Designing a minibinder against a Streptomyces acetyltransferase

A tryptophan on one of the target's strands was the landmark of this site, lying near a cluster of acidic side chains and a hydrophobic pocket. The target was a GNAT family N-acetyltransferase from Streptomyces, and the binder was a miniprotein of 63 residues. All structures and effects described here were computed, with each design judged at its predicted interface, and none was measured.

Target sequence: MNTPLPTAELVADRDVDGNETRLLLRDPAGAQVAYLDVIEGGDELWVMEIGVRPDYRGRGCASRLLNTLLAEYPSDQIALSCGAFSPDHVWRGAREGLPDDALRAWYTRHGFRPDPREDEIEPERCMARLPAPSQTAQRAVTA

Starting binder sequence: MKEFKNRTHLKSYPEENISLYLNEDGSYSWEAKGEQEVFEDVTFRPFRKLFEEKFGIFPKHYI

Here is the predicted structure of the unmutated complex.
Amino acid sequence: MNTPLPTAELVADRDVDGNETRLLLRDPAGAQVAYLDVIEGGDELWVMEIGVRPDYRGRGCASRLLNTLLAEYPSDQIALSCGAFSPDHVWRGAREGLPDDALRAWYTRHGFRPDPREDEIEPERCMARLPAPSQTAQRAVTA
Amino acid sequence: MKEFKNRTHLKSYPEENISLYLNEDGSYSWEAKGEQEVFEDVTFRPFRKLFEEKFGIFPKHYI
Repeated sequence: MNTPLPTAELVADRDVDGNETRLLLRDPAGAQVAYLDVIEGGDELWVMEIGVRPDYRGRGCASRLLNTLLAEYPSDQIALSCGAFSPDHVWRGAREGLPDDALRAWYTRHGFRPDPREDEIEPERCMARLPAPSQTAQRAVTA
Repeated sequence: MKEFKNRTHLKSYPEENISLYLNEDGSYSWEAKGEQEVFEDVTFRPFRKLFEEKFGIFPKHYI
């Protein structure tokens, strides 16, 4: 496998279709290296998928995409069903992604917290990043 | 089957031939292999849970 390019050399792109936005990172040849699918579902955003091509894992691609999402929607609730192991996907390759505890820790470092609601099938997988109280307080102070 | 003039695409699963929609009347629906099911008076989280339970398709966080 060729040596992966530095994350800074990857080209940001996006596709929008209705309420779905796919944030993308591509190599210079246009091949998809990483993606994050988010949908506007009622009063919150849902991260339905996030994936990094196996040869590019551990290099900050997912963090770059997640930080783009968080920066673009600072006042929105963003939620997801967090699970390290998912049904087979073309990008699973020979190496699995982060295990469950590392994946949860990664989302926690980005401000997500457990949000177990009526999702009984996977109650421990549900996490959300709420709009920051300081963001809300800052807006109230300046109004 | 109920027909909608305007539907907002939410997500497609091409390999399974499934698509999810938010309809103009606020309902949610899916189309799977030519069969539509419409869910009135549900919000997104219950709709998503019903979908995952029906098809065994779960979110992917593969990083």

In the starting model, the binder's helix lay against that tryptophan, W46. Its first strand ran beside target residues D17 to E20, while its C-terminal strand paired with target M48, I50 and V52. Each mutant was made from the best design so far, called the baseline, and compared with it.

1. F44L shrank a residue of the binder's helix whose ring rested on target I39, G41 and W46. The modelled interface deteriorated sharply. No reliable pose emerged, so the cause was uncertain, though leucine may have covered too little of this patch in the starting design.

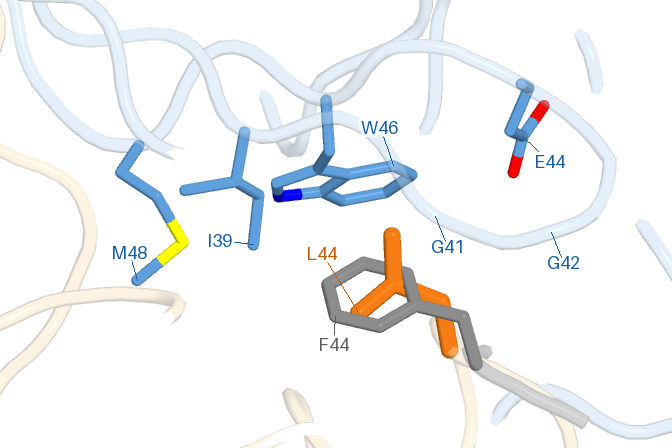
F44L near target I39, G41 and W46, with the old side chain in gray, the new one in orange and target residues in blue. Here and below, any dashes link polar atoms that lie close in one sampled model; only those that persist from model to model count as bonds in the text.

2. R48H replaced a helix arginine that lay against target W46. The modelled interaction got weaker, and the binder could not be placed with confidence. Arginine can lay its long chain and flat, charged tip across an indole ring, which the shorter, mostly neutral histidine may have failed to do.

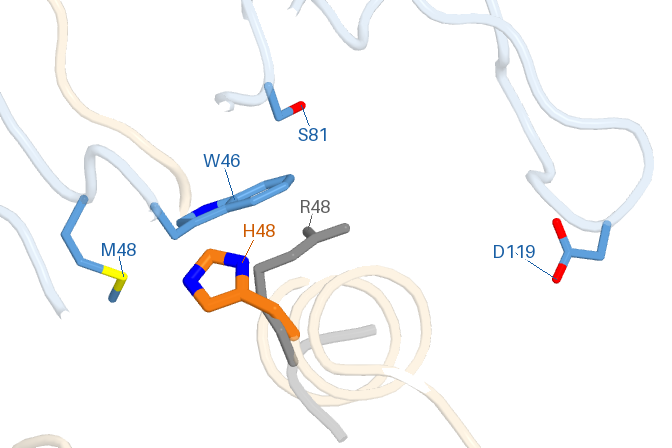
R48H beside target W46, M48 and D119.

3. R45K+P59E changed a helix residue and a loop residue together. Binder R45 formed salt bridges with target E44 and D115 and touched W46 and the like-charged R117, while binder P59 rested on target S81. The modelled interaction became much weaker, with no trustworthy pose. Lysine bridges carboxylates less readily than arginine, but either replacement could have been responsible.

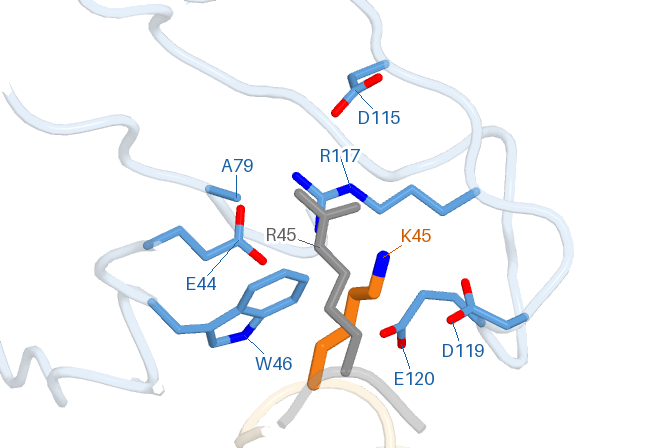
R45K among target E44, W46, D115 and R117.

4. H61Q altered the binder's C-terminal strand, where histidine nestled among target I50, L80, L103 and Y107 and hydrogen-bonded to Y107 and the S81 backbone. The modelled interface deteriorated, and the pose became uncertain. Glutamine can form similar hydrogen bonds, so the pocket may also have needed a flat, rigid ring.

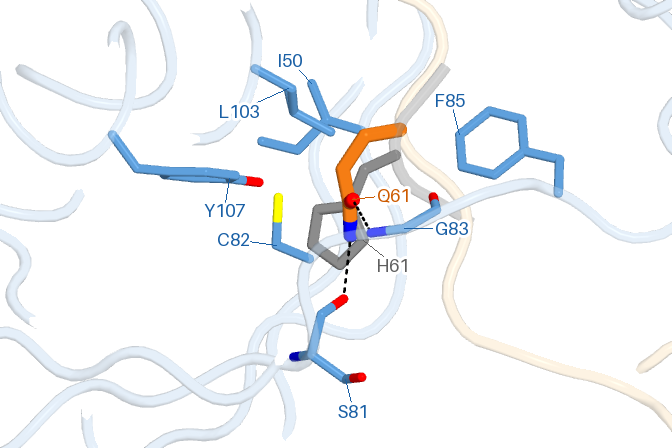
H61Q with target I50, S81, L103 and Y107.

5. L22I swapped isomers on the binder's second strand, at a position that only grazed target N19. The modelled interface improved, and this mutant became the baseline. Isoleucine made equally little contact, but elsewhere binder F58 gained packing against target F85. Beta-branched residues suit strands, so the benefit may have come indirectly through the binder's fold.

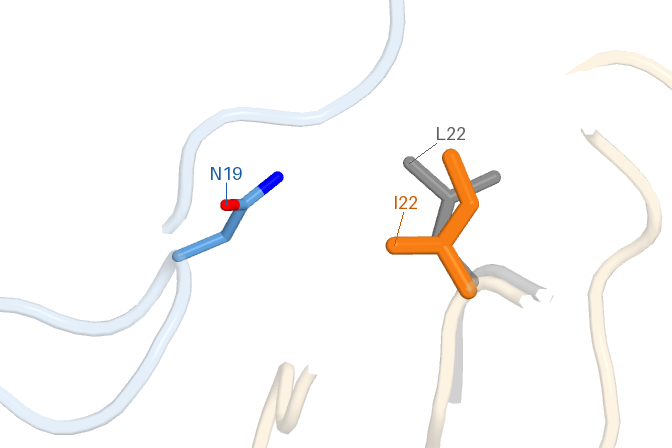
L22I next to target N19.

6. K11R+R48N involved two basic residues of the binder. K11 formed salt bridges with target E20, D37 and E49, touched M48 and sat near R22; R48 lay on target W46 and now also paired with E120. A large deterioration of the modelled interface followed, leaving no dependable pose. Arginine may have crowded the acidic cluster, or asparagine may have fallen short of W46 and E120; the effects could not be separated.

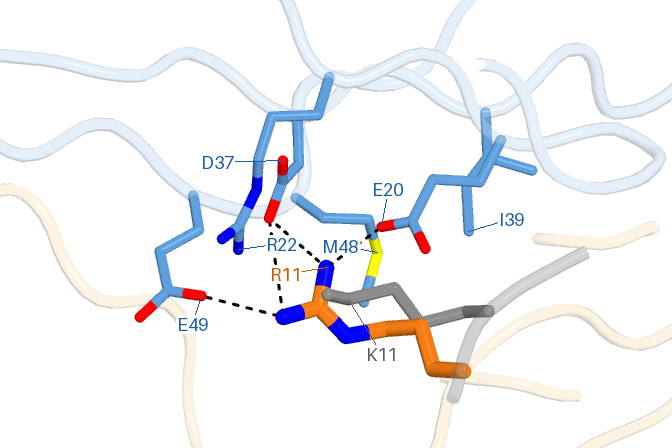
K11R facing target E20, R22, D37 and E49.

7. F58L removed an aromatic ring from a binder loop, where it touched target F85 and I121. The modelled interaction got weaker. Leucine kept no consistent contact with the target, although binder K60 now met F85. The smaller side chain probably could not span the two hydrophobic partners.

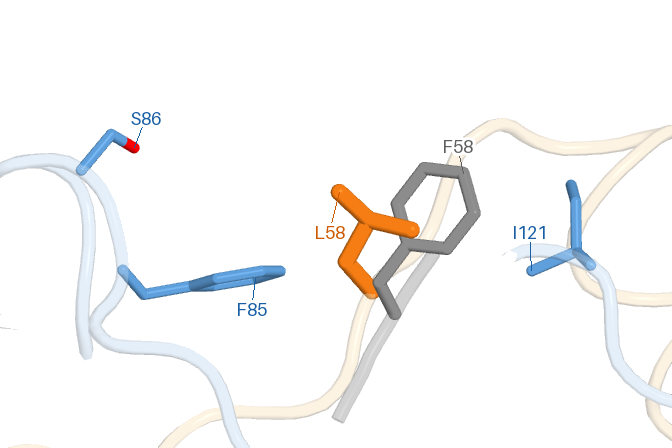
F58L near target F85 and I121.

8. F58K put a flexible, charged chain in place of the same ring between target F85 and I121. The modelled interface deteriorated. Lysine touched F85 but not I121, and binder K60 and Y62 gained packing on target F85 and P87. However, hydrogen bonds from binder Y28 to target G42 and from K60 to target M48 disappeared. Both replacements at 58 lost I121, suggesting that the ring's breadth helped seat this baseline.

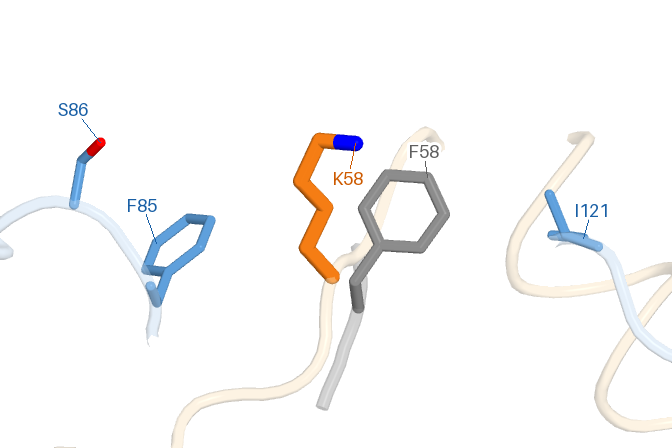
F58K with target F85, S86 and I121.

9. Y62S trimmed a binder strand residue that touched target H89 and paired through its backbone with I50 and V52. The result was a weaker modelled interaction. Serine kept the pairing, hydrogen-bonded to target R57 and the backbones of F85 and G97, and touched F85 and P87. Binder K60 and H61 also gained contacts, while F58 lost target F85. These contacts did not explain the outcome, a reminder that extra hydrogen bonds need not help.

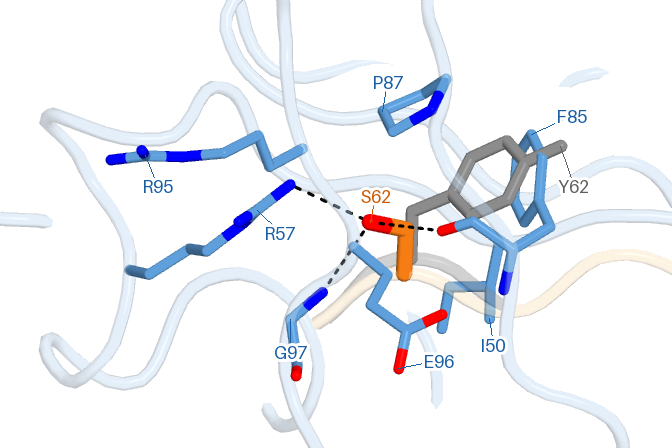
Y62S among target I50, R57, F85, P87 and G97.

10. H61V placed a small hydrophobic residue where the binder's histidine filled the pocket of target I50, L80, L103 and Y107 and bonded to S81 and Y107. The modelled interface deteriorated greatly, and no convincing pose was found. Valine lacks both the ring and the polar atoms. Its larger penalty compared with glutamine suggested that shape and hydrogen bonding each mattered.

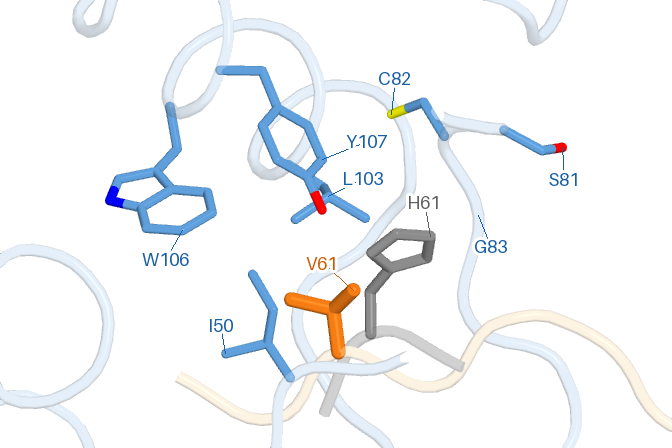
H61V in the pocket of target I50, S81, L103 and Y107.

11. K11D reversed the charge of the binder lysine held by target E20, D37 and E49. The modelled interaction got far weaker, with no reliable placement of the binder. The likely reason was electrostatic: a carboxylate would face acidic neighbours, and target R22 could hardly offset them.

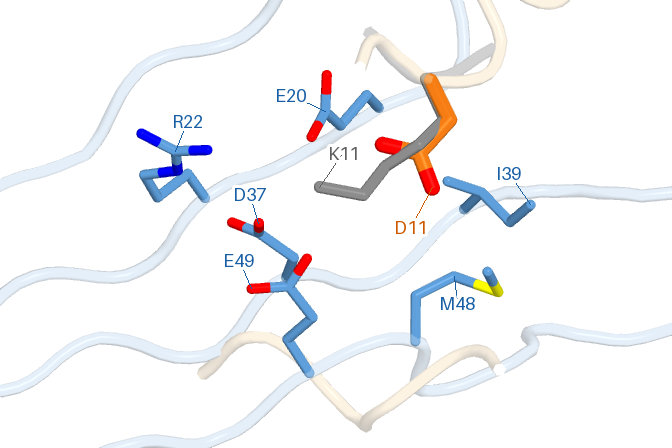
K11D, laid onto the earlier design's pose, with target E20, R22, D37 and E49.

12. S12D+K60R changed both contacting edge regions of the binder. S12 only brushed target E20, whereas K60 lay against target E49 and made backbone hydrogen bonds with M48 and I50. The modelled interface deteriorated severely, and the pose was unresolved. Aspartate might have repelled E20, or arginine might have disturbed the strand pairing, but neither was tested alone.

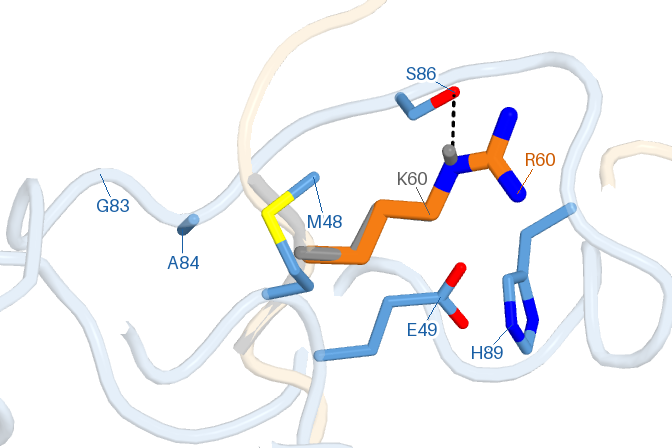
K60R near target M48, E49 and H89.

13. H9V replaced a histidine on the binder's first strand that hydrogen-bonded to the side chain and backbone of target D17, touched E20 and paired with the N19 backbone. The modelled interaction became much weaker. Valine kept the pairing and still touched D17, and binder S12 gained a backbone hydrogen bond to target E20. The hydrogen bonds to D17 were gone, however, so this acidic edge apparently needed a polar partner.

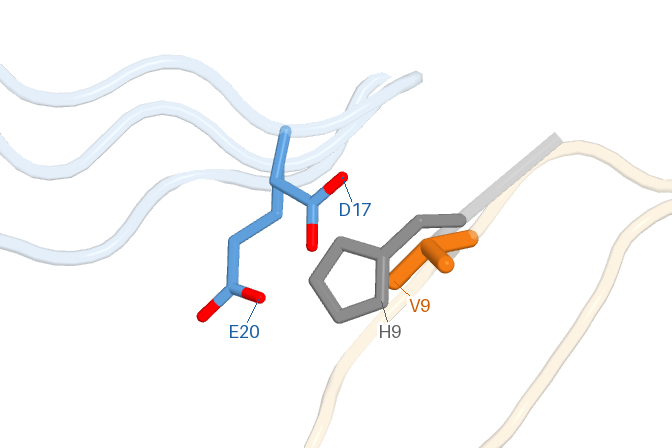
H9V beside target D17 and E20.

14. S12H+P59A enlarged the binder serine at the fringe of target E20 and removed the proline resting on target S81. The modelled interface deteriorated. Both new residues made only glancing contacts. Binder K60 gained target F85, while H9 traded its hydrogen bonds to target D17 for one to E20. That shift may have been costly, though it could not be assigned to either replacement.

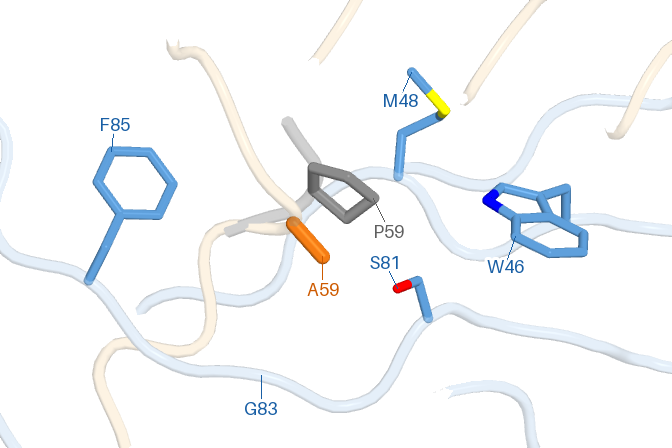
P59A near target M48, S81, G83 and F85.

15. Y28H shortened a residue on the binder's third strand that hydrogen-bonded to the backbone of target G42. The modelled interaction got weaker. Histidine made no lasting contact, and binder R45, F58 and K60 lost contacts with target R117, F85 and M48, respectively. Tyrosine's reach to G42 probably helped hold the whole binder in position.

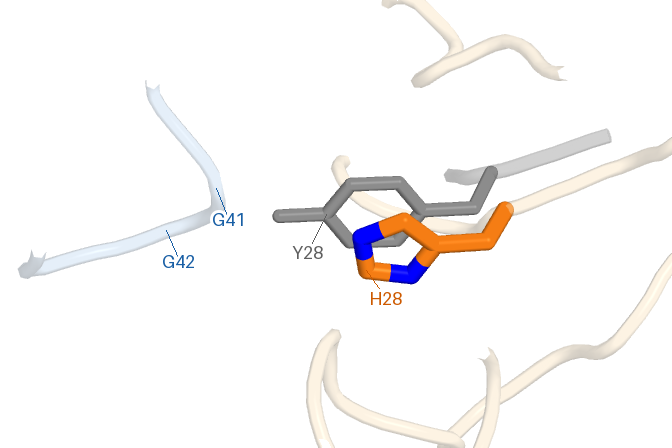
Y28H by target G41 and G42.

16. P59D introduced an acid at the binder's loop proline, which lay against target S81. The modelled interaction got stronger, and the replacement joined L22I in the baseline. Aspartate hydrogen-bonded to target W46 and rested on M48. A short carboxylate is a good acceptor for the indole NH, which plausibly explained the gain. The earlier glutamate and alanine here had come with other replacements, so neither offered a clean comparison.

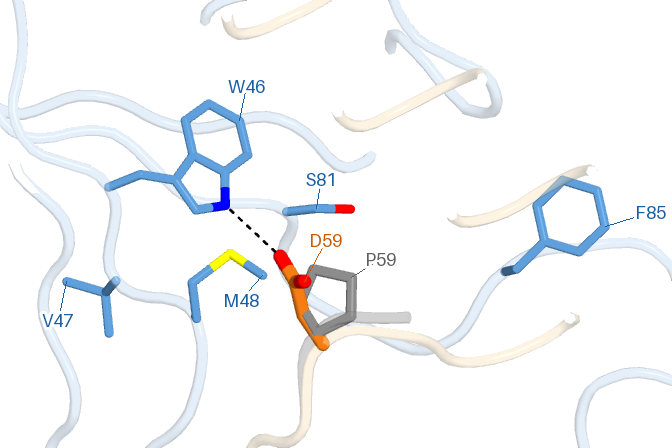
P59D with target W46, M48 and S81.

17. F44M substituted a flexible chain for the binder ring lying on target I39, G41 and W46. The modelled interface deteriorated. Methionine retained only G41. Binder H9 switched from target D17 to E20 and L10 lost target N19, while S12 and R45 gained hydrogen bonds. Losing contact with I39 and W46 may have let the binder shift.

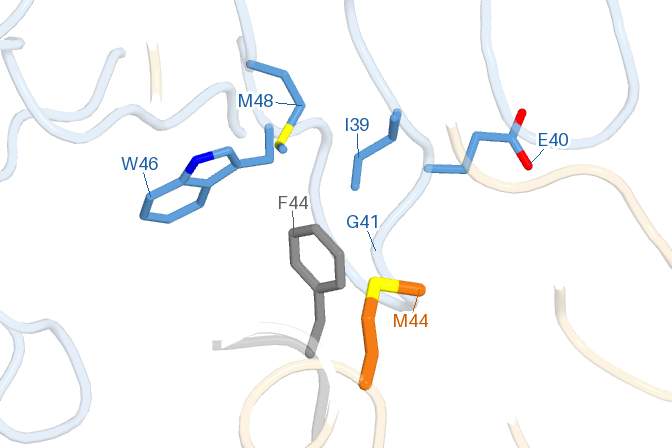
F44M against target I39, G41 and W46.

18. I22R put a long, charged residue at the binder strand position that skimmed target N19. The modelled interaction weakened. Arginine merely grazed target G42 and found no salt bridge. With so little contact either way, a poorer fit within the binder's own fold was a plausible cause.

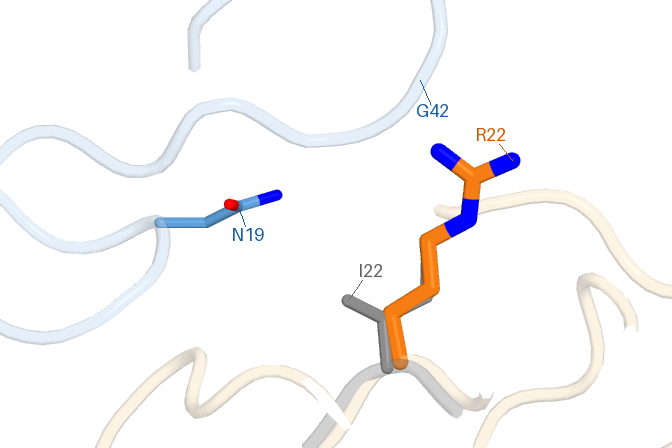
I22R near target N19 and G42.

19. F44L+K49E changed the binder's helix at F44, which touched target I39, G41 and W46, and at K49, which lay on target E120 and I121. The modelled interface improved, and both replacements entered the baseline. Leucine kept only W46. Glutamate retained lysine's packing and hydrogen-bonded to the backbones of target I121 and E122, despite the like charge of E120. Binder I22 gained target G41 and R45 gained packing on E44, while L10, K11 and E53 lost some packing. The new backbone bonds may have compensated for the smaller residue at 44. Yet F44L alone had been tested only before L22I and P59D, and K49E never alone, so neither could be credited separately.

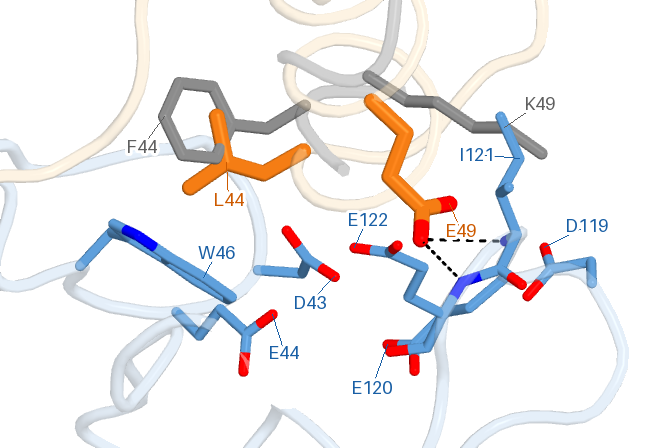
F44L+K49E with target W46, E120, I121 and E122.

The best design overall carried L22I+F44L+K49E+P59D. Its modelled interface was greatly improved over the start and was predicted with confidence.

Final binder sequence: MKEFKNRTHLKSYPEENISLYINEDGSYSWEAKGEQEVFEDVTLRPFRELFEEKFGIFDKHYI

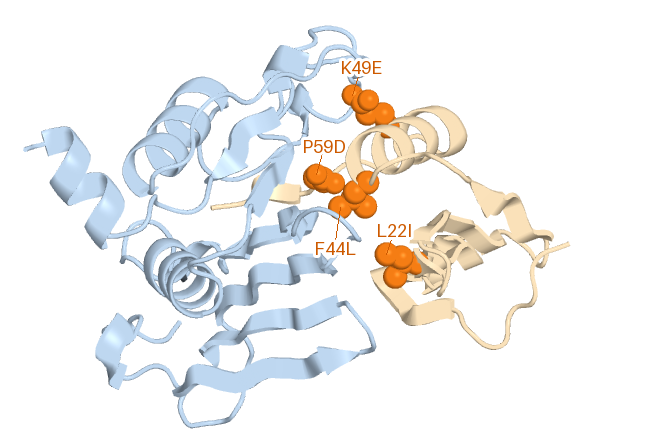
The final complex, with the target in pale blue, the binder in pale orange and the side chains that differ from the start as orange spheres.

The predictions favored a binder anchored by backbone pairing, with residues 60 and 62 along target M48, I50 and V52, and residue 9 against N19. They favored histidine at 61 for the partly polar pocket at target Y107, lysine at 11 for the acidic cluster of E20, D37 and E49, and histidine at 9 for D17. Binder I63 occupied a hydrophobic patch including target L98, L103 and W106, but was never varied.

Around target W46, the models preferred arginine at binder position 48 and aspartate at 59, with R45 bridging nearby acids and Y28 reaching the G42 backbone. Isoleucine suited position 22, and aromatic rings fared best at 58 and 62, although neither ring made a clear target contact in the final model. Leucine at 44 was favored only alongside glutamate at 49, in a binder already carrying I22 and D59. The predictions argued most strongly against an acid at 11 and valine at 9 or 61, and also against shortening the side chains at 28 and 48.